# Nanobody substitutions against corrinoid adenosyltransferase

The target is corrinoid adenosyltransferase from the Microgenomates group.

Target sequence: MSIYTRTGDNGTTSLFGGKRVLKSDLLVETYGIIDELSSFLGLLIFYIKNKSDKKDVTAIQKDLYLIMGNLAGARTNLNPLDKRIAQFEKEIDLLENQLPPLSQFVLPQGSIVSIYAHICRTICRRAERNFVRYYNSQKSKQKNFKSILSYFNRLSDYLYIKARQYNKNKKEEMRV

Starting nanobody, numbered sequentially: EVQLVESGGGLVQAGGSLRLSCVASGIALDDHAIAWYRQPPGNERDWVATIIIRFAFPADSVKGRFTVSRDNAKNTLYLQMNSLEPEDTATYYCWDYTHGIWGQGTLVTVSS

Structure prediction before any mutation:
Amino acid sequence: MSIYTRTGDNGTTSLFGGKRVLKSDLLVETYGIIDELSSFLGLLIFYIKNKSDKKDVTAIQKDLYLIMGNLAGARTNLNPLDKRIAQFEKEIDLLENQLPPLSQFVLPQGSIVSIYAHICRTICRRAERNFVRYYNSQKSKQKNFKSILSYFNRLSDYLYIKARQYNKNKKEEMRV
Amino acid sequence: EVQLVESGGGLVQAGGSLRLSCVASGIALDDHAIAWYRQPPGNERDWVATIIIRFAFPADSVKGRFTVSRDNAKNTLYLQMNSLEPEDTATYYCWDYTHGIWGQGTLVTVSS
Repeated sequence: MSIYTRTGDNGTTSLFGGKRVLKSDLLVETYGIIDELSSFLGLLIFYIKNKSDKKDVTAIQKDLYLIMGNLAGARTNLNPLDKRIAQFEKEIDLLENQLPPLSQFVLPQGSIVSIYAHICRTICRRAERNFVRYYNSQKSKQKNFKSILSYFNRLSDYLYIKARQYNKNKKEEMRV
Repeated sequence: EVQLVESGGGLVQAGGSLRLSCVASGIALDDHAIAWYRQPPGNERDWVATIIIRFAFPADSVKGRFTVSRDNAKNTLYLQMNSLEPEDTATYYCWDYTHGIWGQGTLVTVSS
């Protein structure tokens, strides 16, 4: 028996950007990207010097595990995600008031910790896109999926502003 | 035809163990999402455990007692159930997220 299925004749197929995608492939892909993000957050933690920031990024890794459990069928309480989103928003607002306003695109260069924060940001955005594809493939849309969507979106904003903070020296922040 | 067939259920005394099997045919399990659910008598189906890629997620009610695993060479999902309690009495089903397919179930009865 072949270990592969015939193309296009199995399961539910959704067309995203002109490409056919199986439902299970979307869930597996989303899991893989969340795992990748958590791994790179571990690398980011390694380069963070500030103890409070290390603790905050570790909490993000725990949030990602909570999301994975929810996607696996667990009836998890997602209130911790909503609380984290509020914490992200507070930190973003504080840092925006402390950093120079942006009128130009910022290149993802600078200190090593800033570079890894940008890498995590881009992975987070990819996780969001894949989760959206999975979410849209579901017949019945669960309300808790919207908390997960908001979490990924706000996390990428948080990582962006932290990357800017880690490049405090204007000499390190390249503008286009 | 895609089918899931559960086996290994039976009568066991509280504190005992059972190993359930779910054999898939017509599909390859691979790294895809496969789960165990259970339906206690007179109740709704409850989630028990899911395996996705290498990640296993047990329900809180069975965490530490039940272990989900798979053997892709045998195209089989397993549920190892230890320290069984009367509340674990149910018909156990496997669920394939890819095709939206249930098995027919295997009955587990835990006596006090």

All structures and binding effects here come from computation, not experiment.

## Ala33→Gln/Arg54→Lys

Q: How does this variant bind compared with the reference, the starting nanobody?

A: It is predicted to bind more weakly. In the reference, binder Ala33 grazes target Leu27 and Val28, and binder Arg54 forms a salt bridge with target Asp35. The variant has no reliable pose; glutamine may crowd the interface, or lysine may bridge less well.

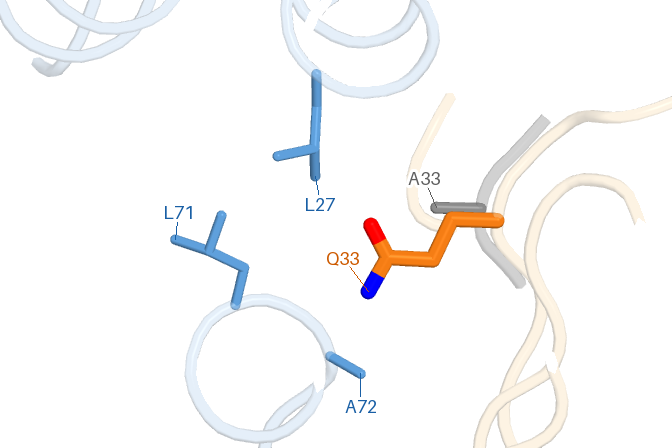
Ala33→Gln (old side chain gray, new orange) with target Leu27, Leu71 and Ala72 (blue). In every panel, a dashed line is a polar contact in that particular model; the text follows the consensus of the predictions, so the two can differ.

## Tyr97→His

Q: I'm considering ordering this variant. Does it bind better or worse?

A: Better; predicted binding improves, making it the reference. In CDR3, tyrosine hydrogen-bonds to the backbone of target Ala72. Histidine bonds to target Leu71's backbone instead and rests against Ala72 and Gly73. The pose shifts, bringing binder Asp31 and Ala33 against the target while binder Trp47 loses contacts. The smaller ring may allow closer seating.

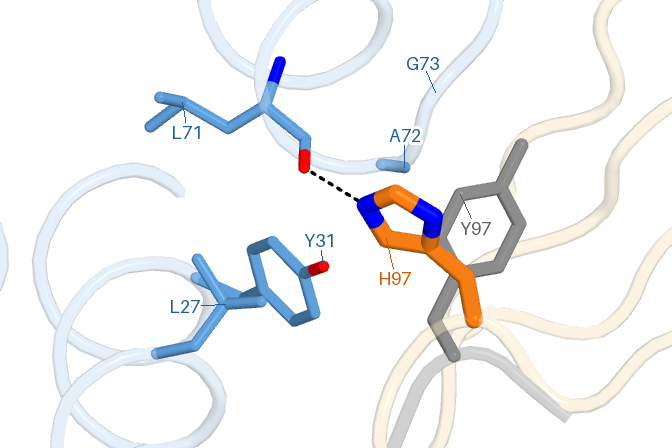
Tyr97→His with target Leu71, Ala72 and Gly73, the old binder overlaid on the new pose.

## Ala33→Met/Thr98→Asn

Q: Is this a stronger or weaker binder than the reference?

A: A much weaker one, by prediction. Binder Ala33 sits against target Tyr31 and Ala72, and binder Thr98 against target Ser24. The variant cannot be placed confidently. Methionine may be too large, but neither substitution is tested alone.

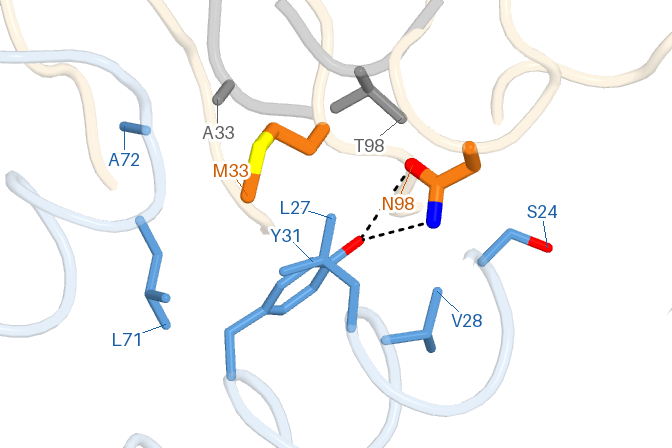
Ala33→Met/Thr98→Asn with target Ser24, Tyr31 and Ala72.

## His32→Ser/Arg54→Asp/Phe55→Ile

Q: How does this variant's binding compare with the reference's?

A: It is predicted to be far weaker, with no dependable pose. Binder His32 only brushes target Val28, but binder Arg54 pairs with target Asp35, and binder Phe55 covers target Asp35, Tyr65 and Met68. Repulsion between aspartates could contribute.

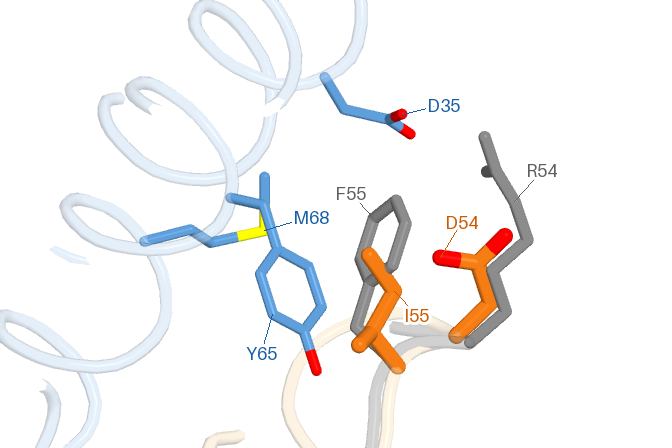
Arg54→Asp/Phe55→Ile overlaid on the earlier pose, with target Asp35, Tyr65 and Met68.

## Ala33→Lys/Phe55→His/His97→Trp

Q: If I order this variant, should I expect better or worse binding?

A: Much worse; predicted binding drops sharply, and no convincing pose emerges. All three original residues touch the target, with binder His97 supplying a hydrogen bond. Lysine and tryptophan may overfill the space around target Ala72, though individual effects are unresolved.

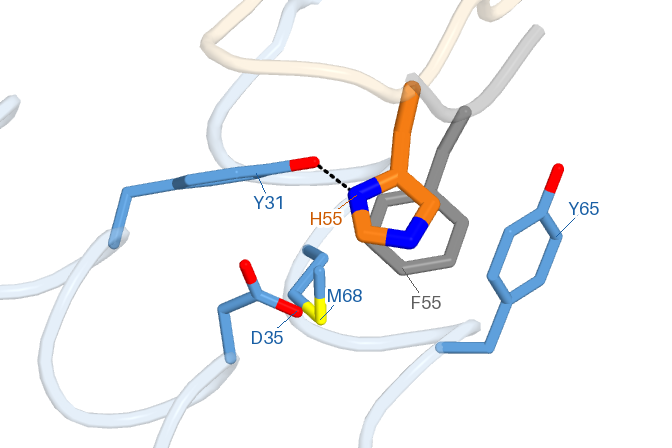
Phe55→His with target Asp35, Tyr65 and Met68.

## Thr50→Leu/Ile53→Leu

Q: Which describes this variant: stronger than the reference, or weaker?

A: Weaker, as modelled. Binder position 50 keeps target Ala72 and adds Ala74, while position 53 keeps target Tyr31 and Asp35. The binder's backbone even gains hydrogen bonds to target Tyr31, so the contacts do not explain the decline.

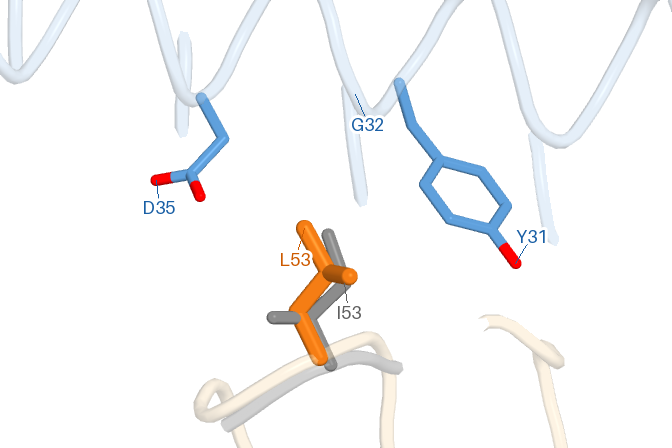
Ile53→Leu with target Tyr31, Gly32 and Asp35.

## Ile52→Leu

Q: How does this variant bind relative to the reference?

A: It is predicted to bind about equally and is not kept. Both hydrophobic isomers lie against target Tyr31, Met68 and Ala72, suggesting that this CDR2 position tolerates either branching pattern.

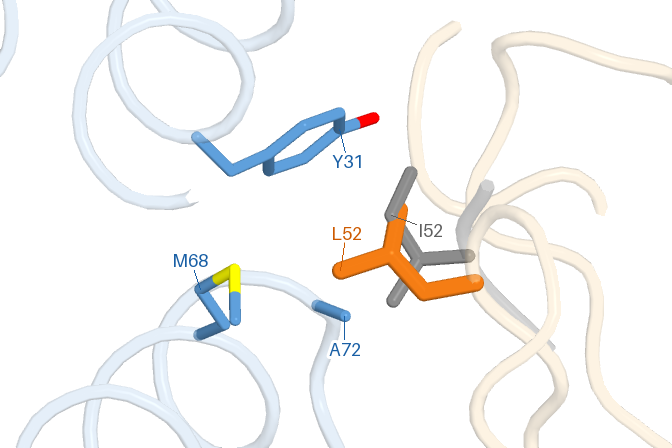
Ile52→Leu with target Tyr31, Met68 and Ala72.

## Ala33→Trp/Thr50→Met/Arg54→Asn

Q: Would ordering this variant get me better or worse binding?

A: Far worse, the computation suggests, and its placement is uncertain. Binder Ala33 and Thr50 both touch target Ala72, where larger residues may clash. Neutral asparagine also cannot reproduce binder Arg54's salt bridge to target Asp35.

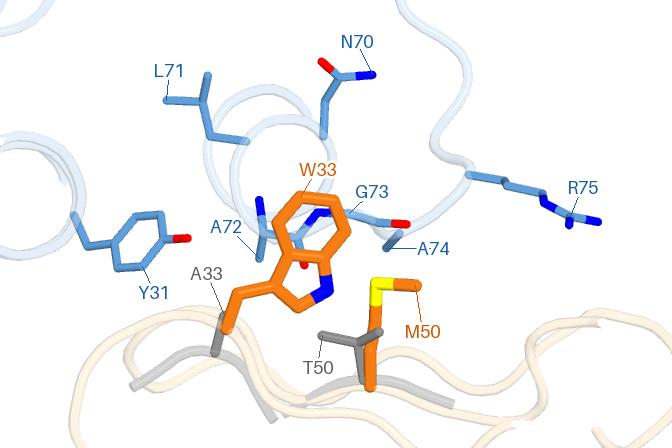
Ala33→Trp/Thr50→Met overlaid on the earlier pose, with target Tyr31, Ala72 and Ala74.

## Phe57→Val

Q: Is this variant a stronger binder or a weaker one?

A: A far weaker one in the model, without a credible pose. Binder Phe57 spans target Tyr65 and Gly69 on a helix and Ala74 and Thr76 in the following loop. Valine is probably too short to cover both.

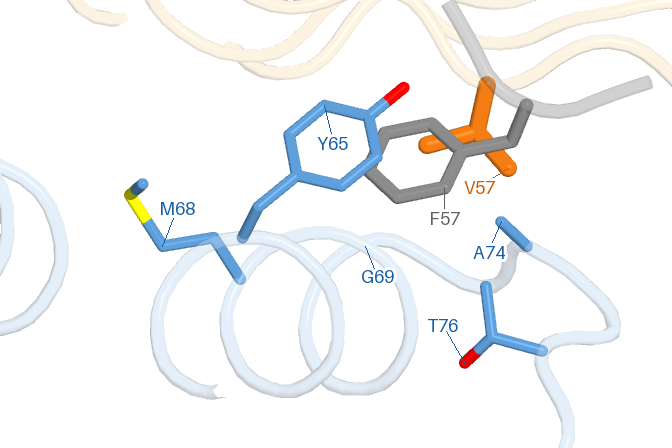
Phe57→Val with target Tyr65, Gly69, Ala74 and Thr76.

## Ala56→Trp/His97→Val

Q: How does this variant bind compared with the reference?

A: It is expected to bind more weakly. Binder position 56 keeps its backbone hydrogen bond to target Tyr65. Binder Val97 still touches target Ala72 but loses histidine's hydrogen bond to Leu71 and contact with Gly73, plausibly part of the cost. Binder Asp31 also loses its packing against target Val28.

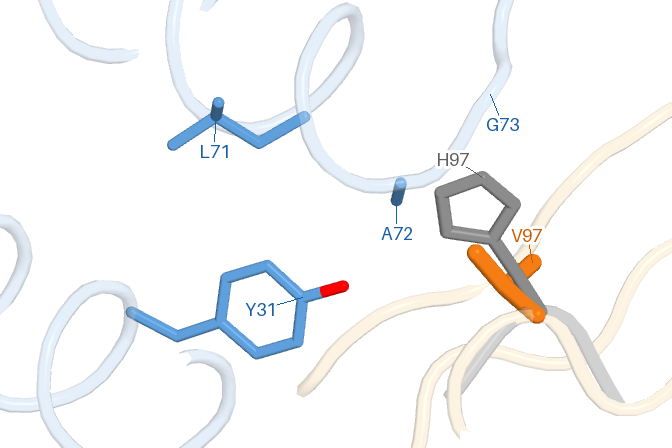
His97→Val with target Leu71, Ala72 and Gly73, the old binder overlaid on the new pose.

## Ile52→Leu/Phe57→Trp

Q: I'm weighing an order for this variant. Does it bind better or worse?

A: Better; computed binding improves, and both substitutions carry forward. Binder Trp57 retains phenylalanine's contacts, adds target Met68, and hydrogen-bonds to target Tyr65's backbone and side chain. Binder Leu52 keeps target Tyr31 and Ala72 but gives up Met68. Since Ile52→Leu alone changes little, tryptophan's larger ring and hydrogen-bond donor probably supply the gain.

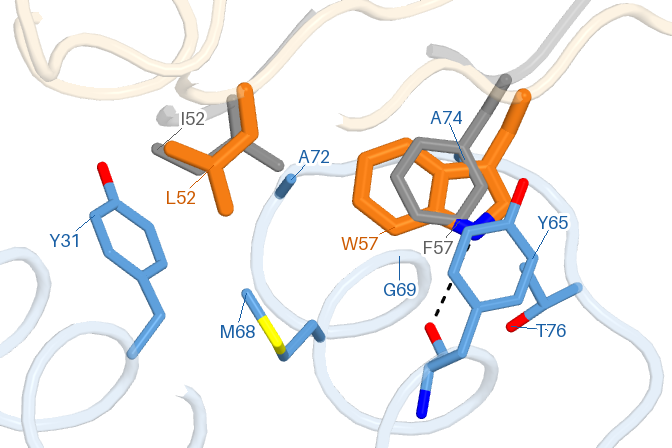
Ile52→Leu/Phe57→Trp with target Tyr31, Tyr65, Met68 and Ala72.

## Asp31→Asn/His32→Glu/His97→Lys

Q: Is this a stronger or weaker binder than the reference?

A: A stronger one by prediction, and the new reference. Binder Asn31 only skims target Val28, where aspartate packs, and binder position 32 still makes no steady contact. Binder Lys97 loses histidine's hydrogen bond but reaches target Leu27 alongside Ala72 and Gly73.

As the pose shifts, binder Leu52, Ile53 and Phe55 gain contacts with target Tyr31. These may outweigh the losses, which include binder Asp46's salt bridge to target Arg75 and binder Trp57's bond to target Tyr65's side chain. No single substitution can be credited.

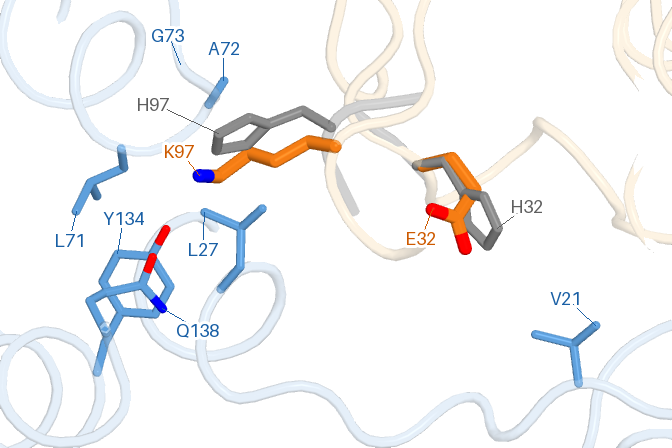
His32→Glu/His97→Lys with target Leu27, Ala72 and Gly73, the old binder overlaid on the new pose.

## Trp57→Thr

Q: How does this variant's binding compare with the reference's?

A: It is predicted to be much weaker, with no trustworthy pose. Binder Trp57 bonds to target Tyr65's backbone and stretches across helix and loop. Threonine, like valine, probably leaves too much of that surface uncovered.

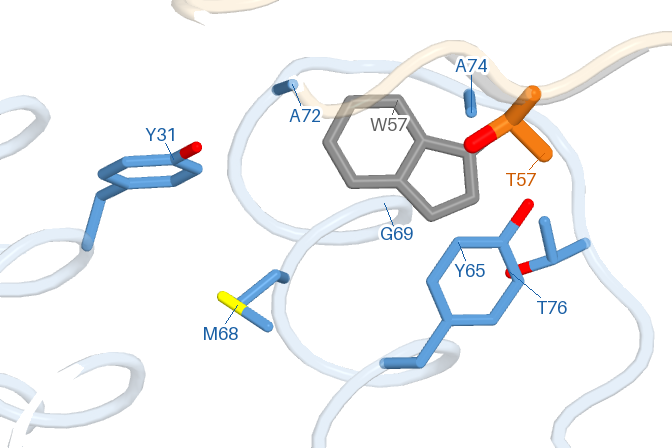
Trp57→Thr overlaid on the earlier pose, with target Tyr65, Met68, Gly69 and Ala74.

## Phe55→Ser

Q: Before I order this variant, does it bind better or worse?

A: Better; modelled binding improves, and it becomes the reference. Binder Phe55 touches target Tyr31, Tyr65 and Met68. Serine keeps only target Tyr31 but hydrogen-bonds to it. The pose shifts: binder Asn31 settles against target Val28, and binder Leu52 loses its backbone bond to target Tyr31. A small hydroxyl-bearing residue may suit that tyrosine better.

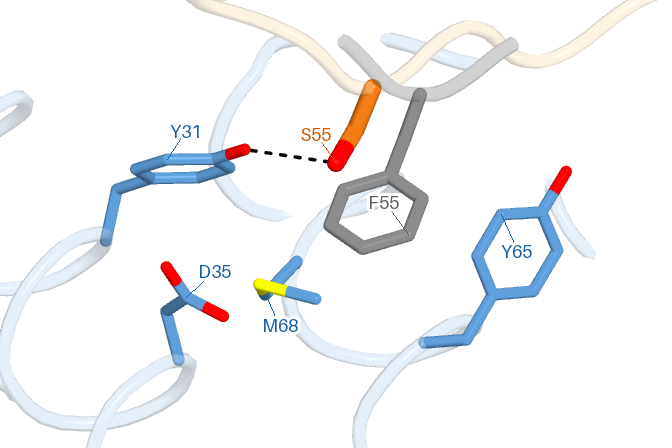
Phe55→Ser with target Tyr31, Tyr65 and Met68.

## Thr50→Val/Lys97→Met

Q: Which describes this variant: a stronger binder or a weaker one?

A: A much weaker one as computed, with its pose unresolved. Binder Thr50 meets target Ala72 and Ala74, and binder Lys97 meets target Ala72 and Gly73. Both substitutions roughly preserve size, so polarity may matter at one or both positions, although these contacts do not show why.

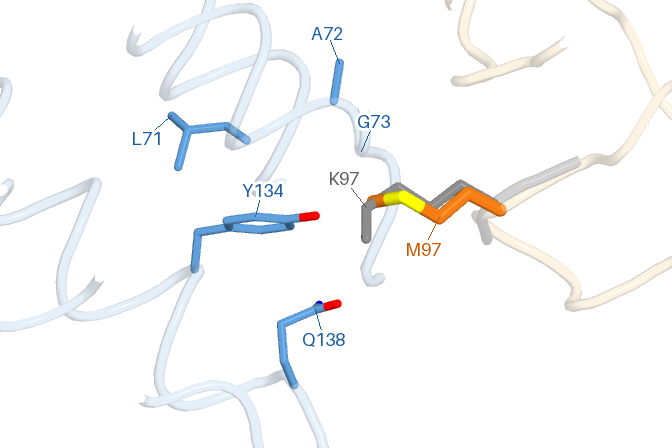
Lys97→Met overlaid on the earlier pose, with target Leu71, Ala72 and Gly73.

## Ile53→Leu

Q: How does this variant bind relative to the reference?

A: It is predicted to bind much as the reference does, so binder Ile53 stays. Either side chain rests against target Val28 and Tyr31, apparently offering similar hydrophobic cover.

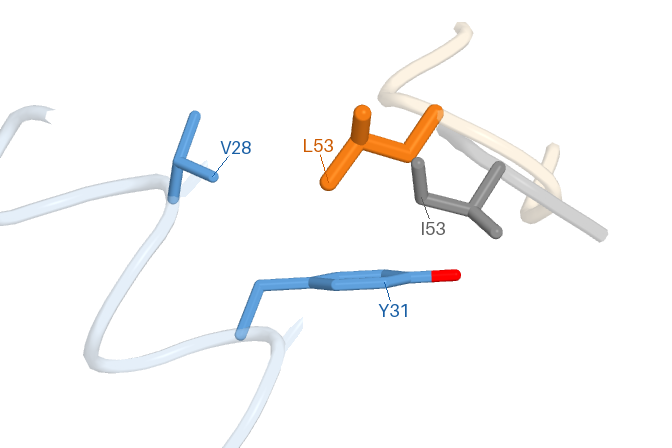
Ile53→Leu with target Val28 and Tyr31.

## The final design

The best design carries Asp31→Asn/His32→Glu/Ile52→Leu/Phe55→Ser/Phe57→Trp/Tyr97→Lys. It has a confidently modelled interface and is predicted to bind far better than the starting nanobody.

Final sequence: EVQLVESGGGLVQAGGSLRLSCVASGIALDNEAIAWYRQPPGNERDWVATILIRSAWPADSVKGRFTVSRDNAKNTLYLQMNSLEPEDTATYYCWDKTHGIWGQGTLVTVSS

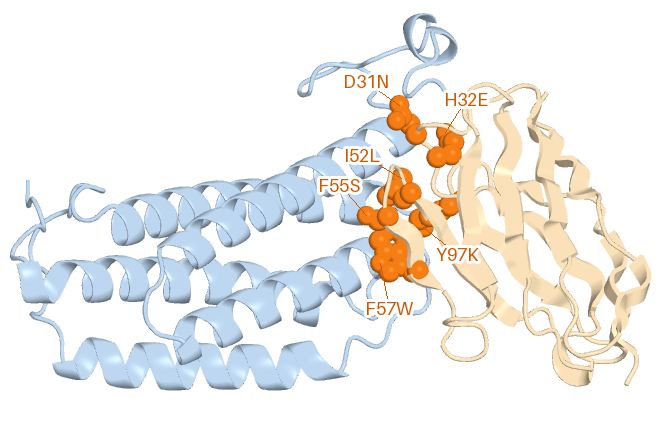
The final complex, with the target pale blue, the binder pale orange and substituted side chains as orange spheres.

## What this target wants

The predictions favor a large aromatic at binder position 57, preferably tryptophan, covering the target's helix and loop between Tyr65 and Thr76. Around target Tyr31, they favor leucine or isoleucine at binder positions 52 and 53 and a hydrogen-bonding serine at 55. Near target Ala72, they favor the binder's small Ala33 and Thr50, with histidine or lysine at 97. Binder Asn31, framework Trp47 and the Ala56 backbone complete the interface.

The clearest thing to avoid is a small residue at binder position 57. Enlarging binder Ala33, making 50 or 97 more hydrophobic, and replacing Arg54 also accompany weaker predicted binding. Those warnings are less certain, because they come only from combined substitutions, and Arg54's salt bridge is absent from the final interface.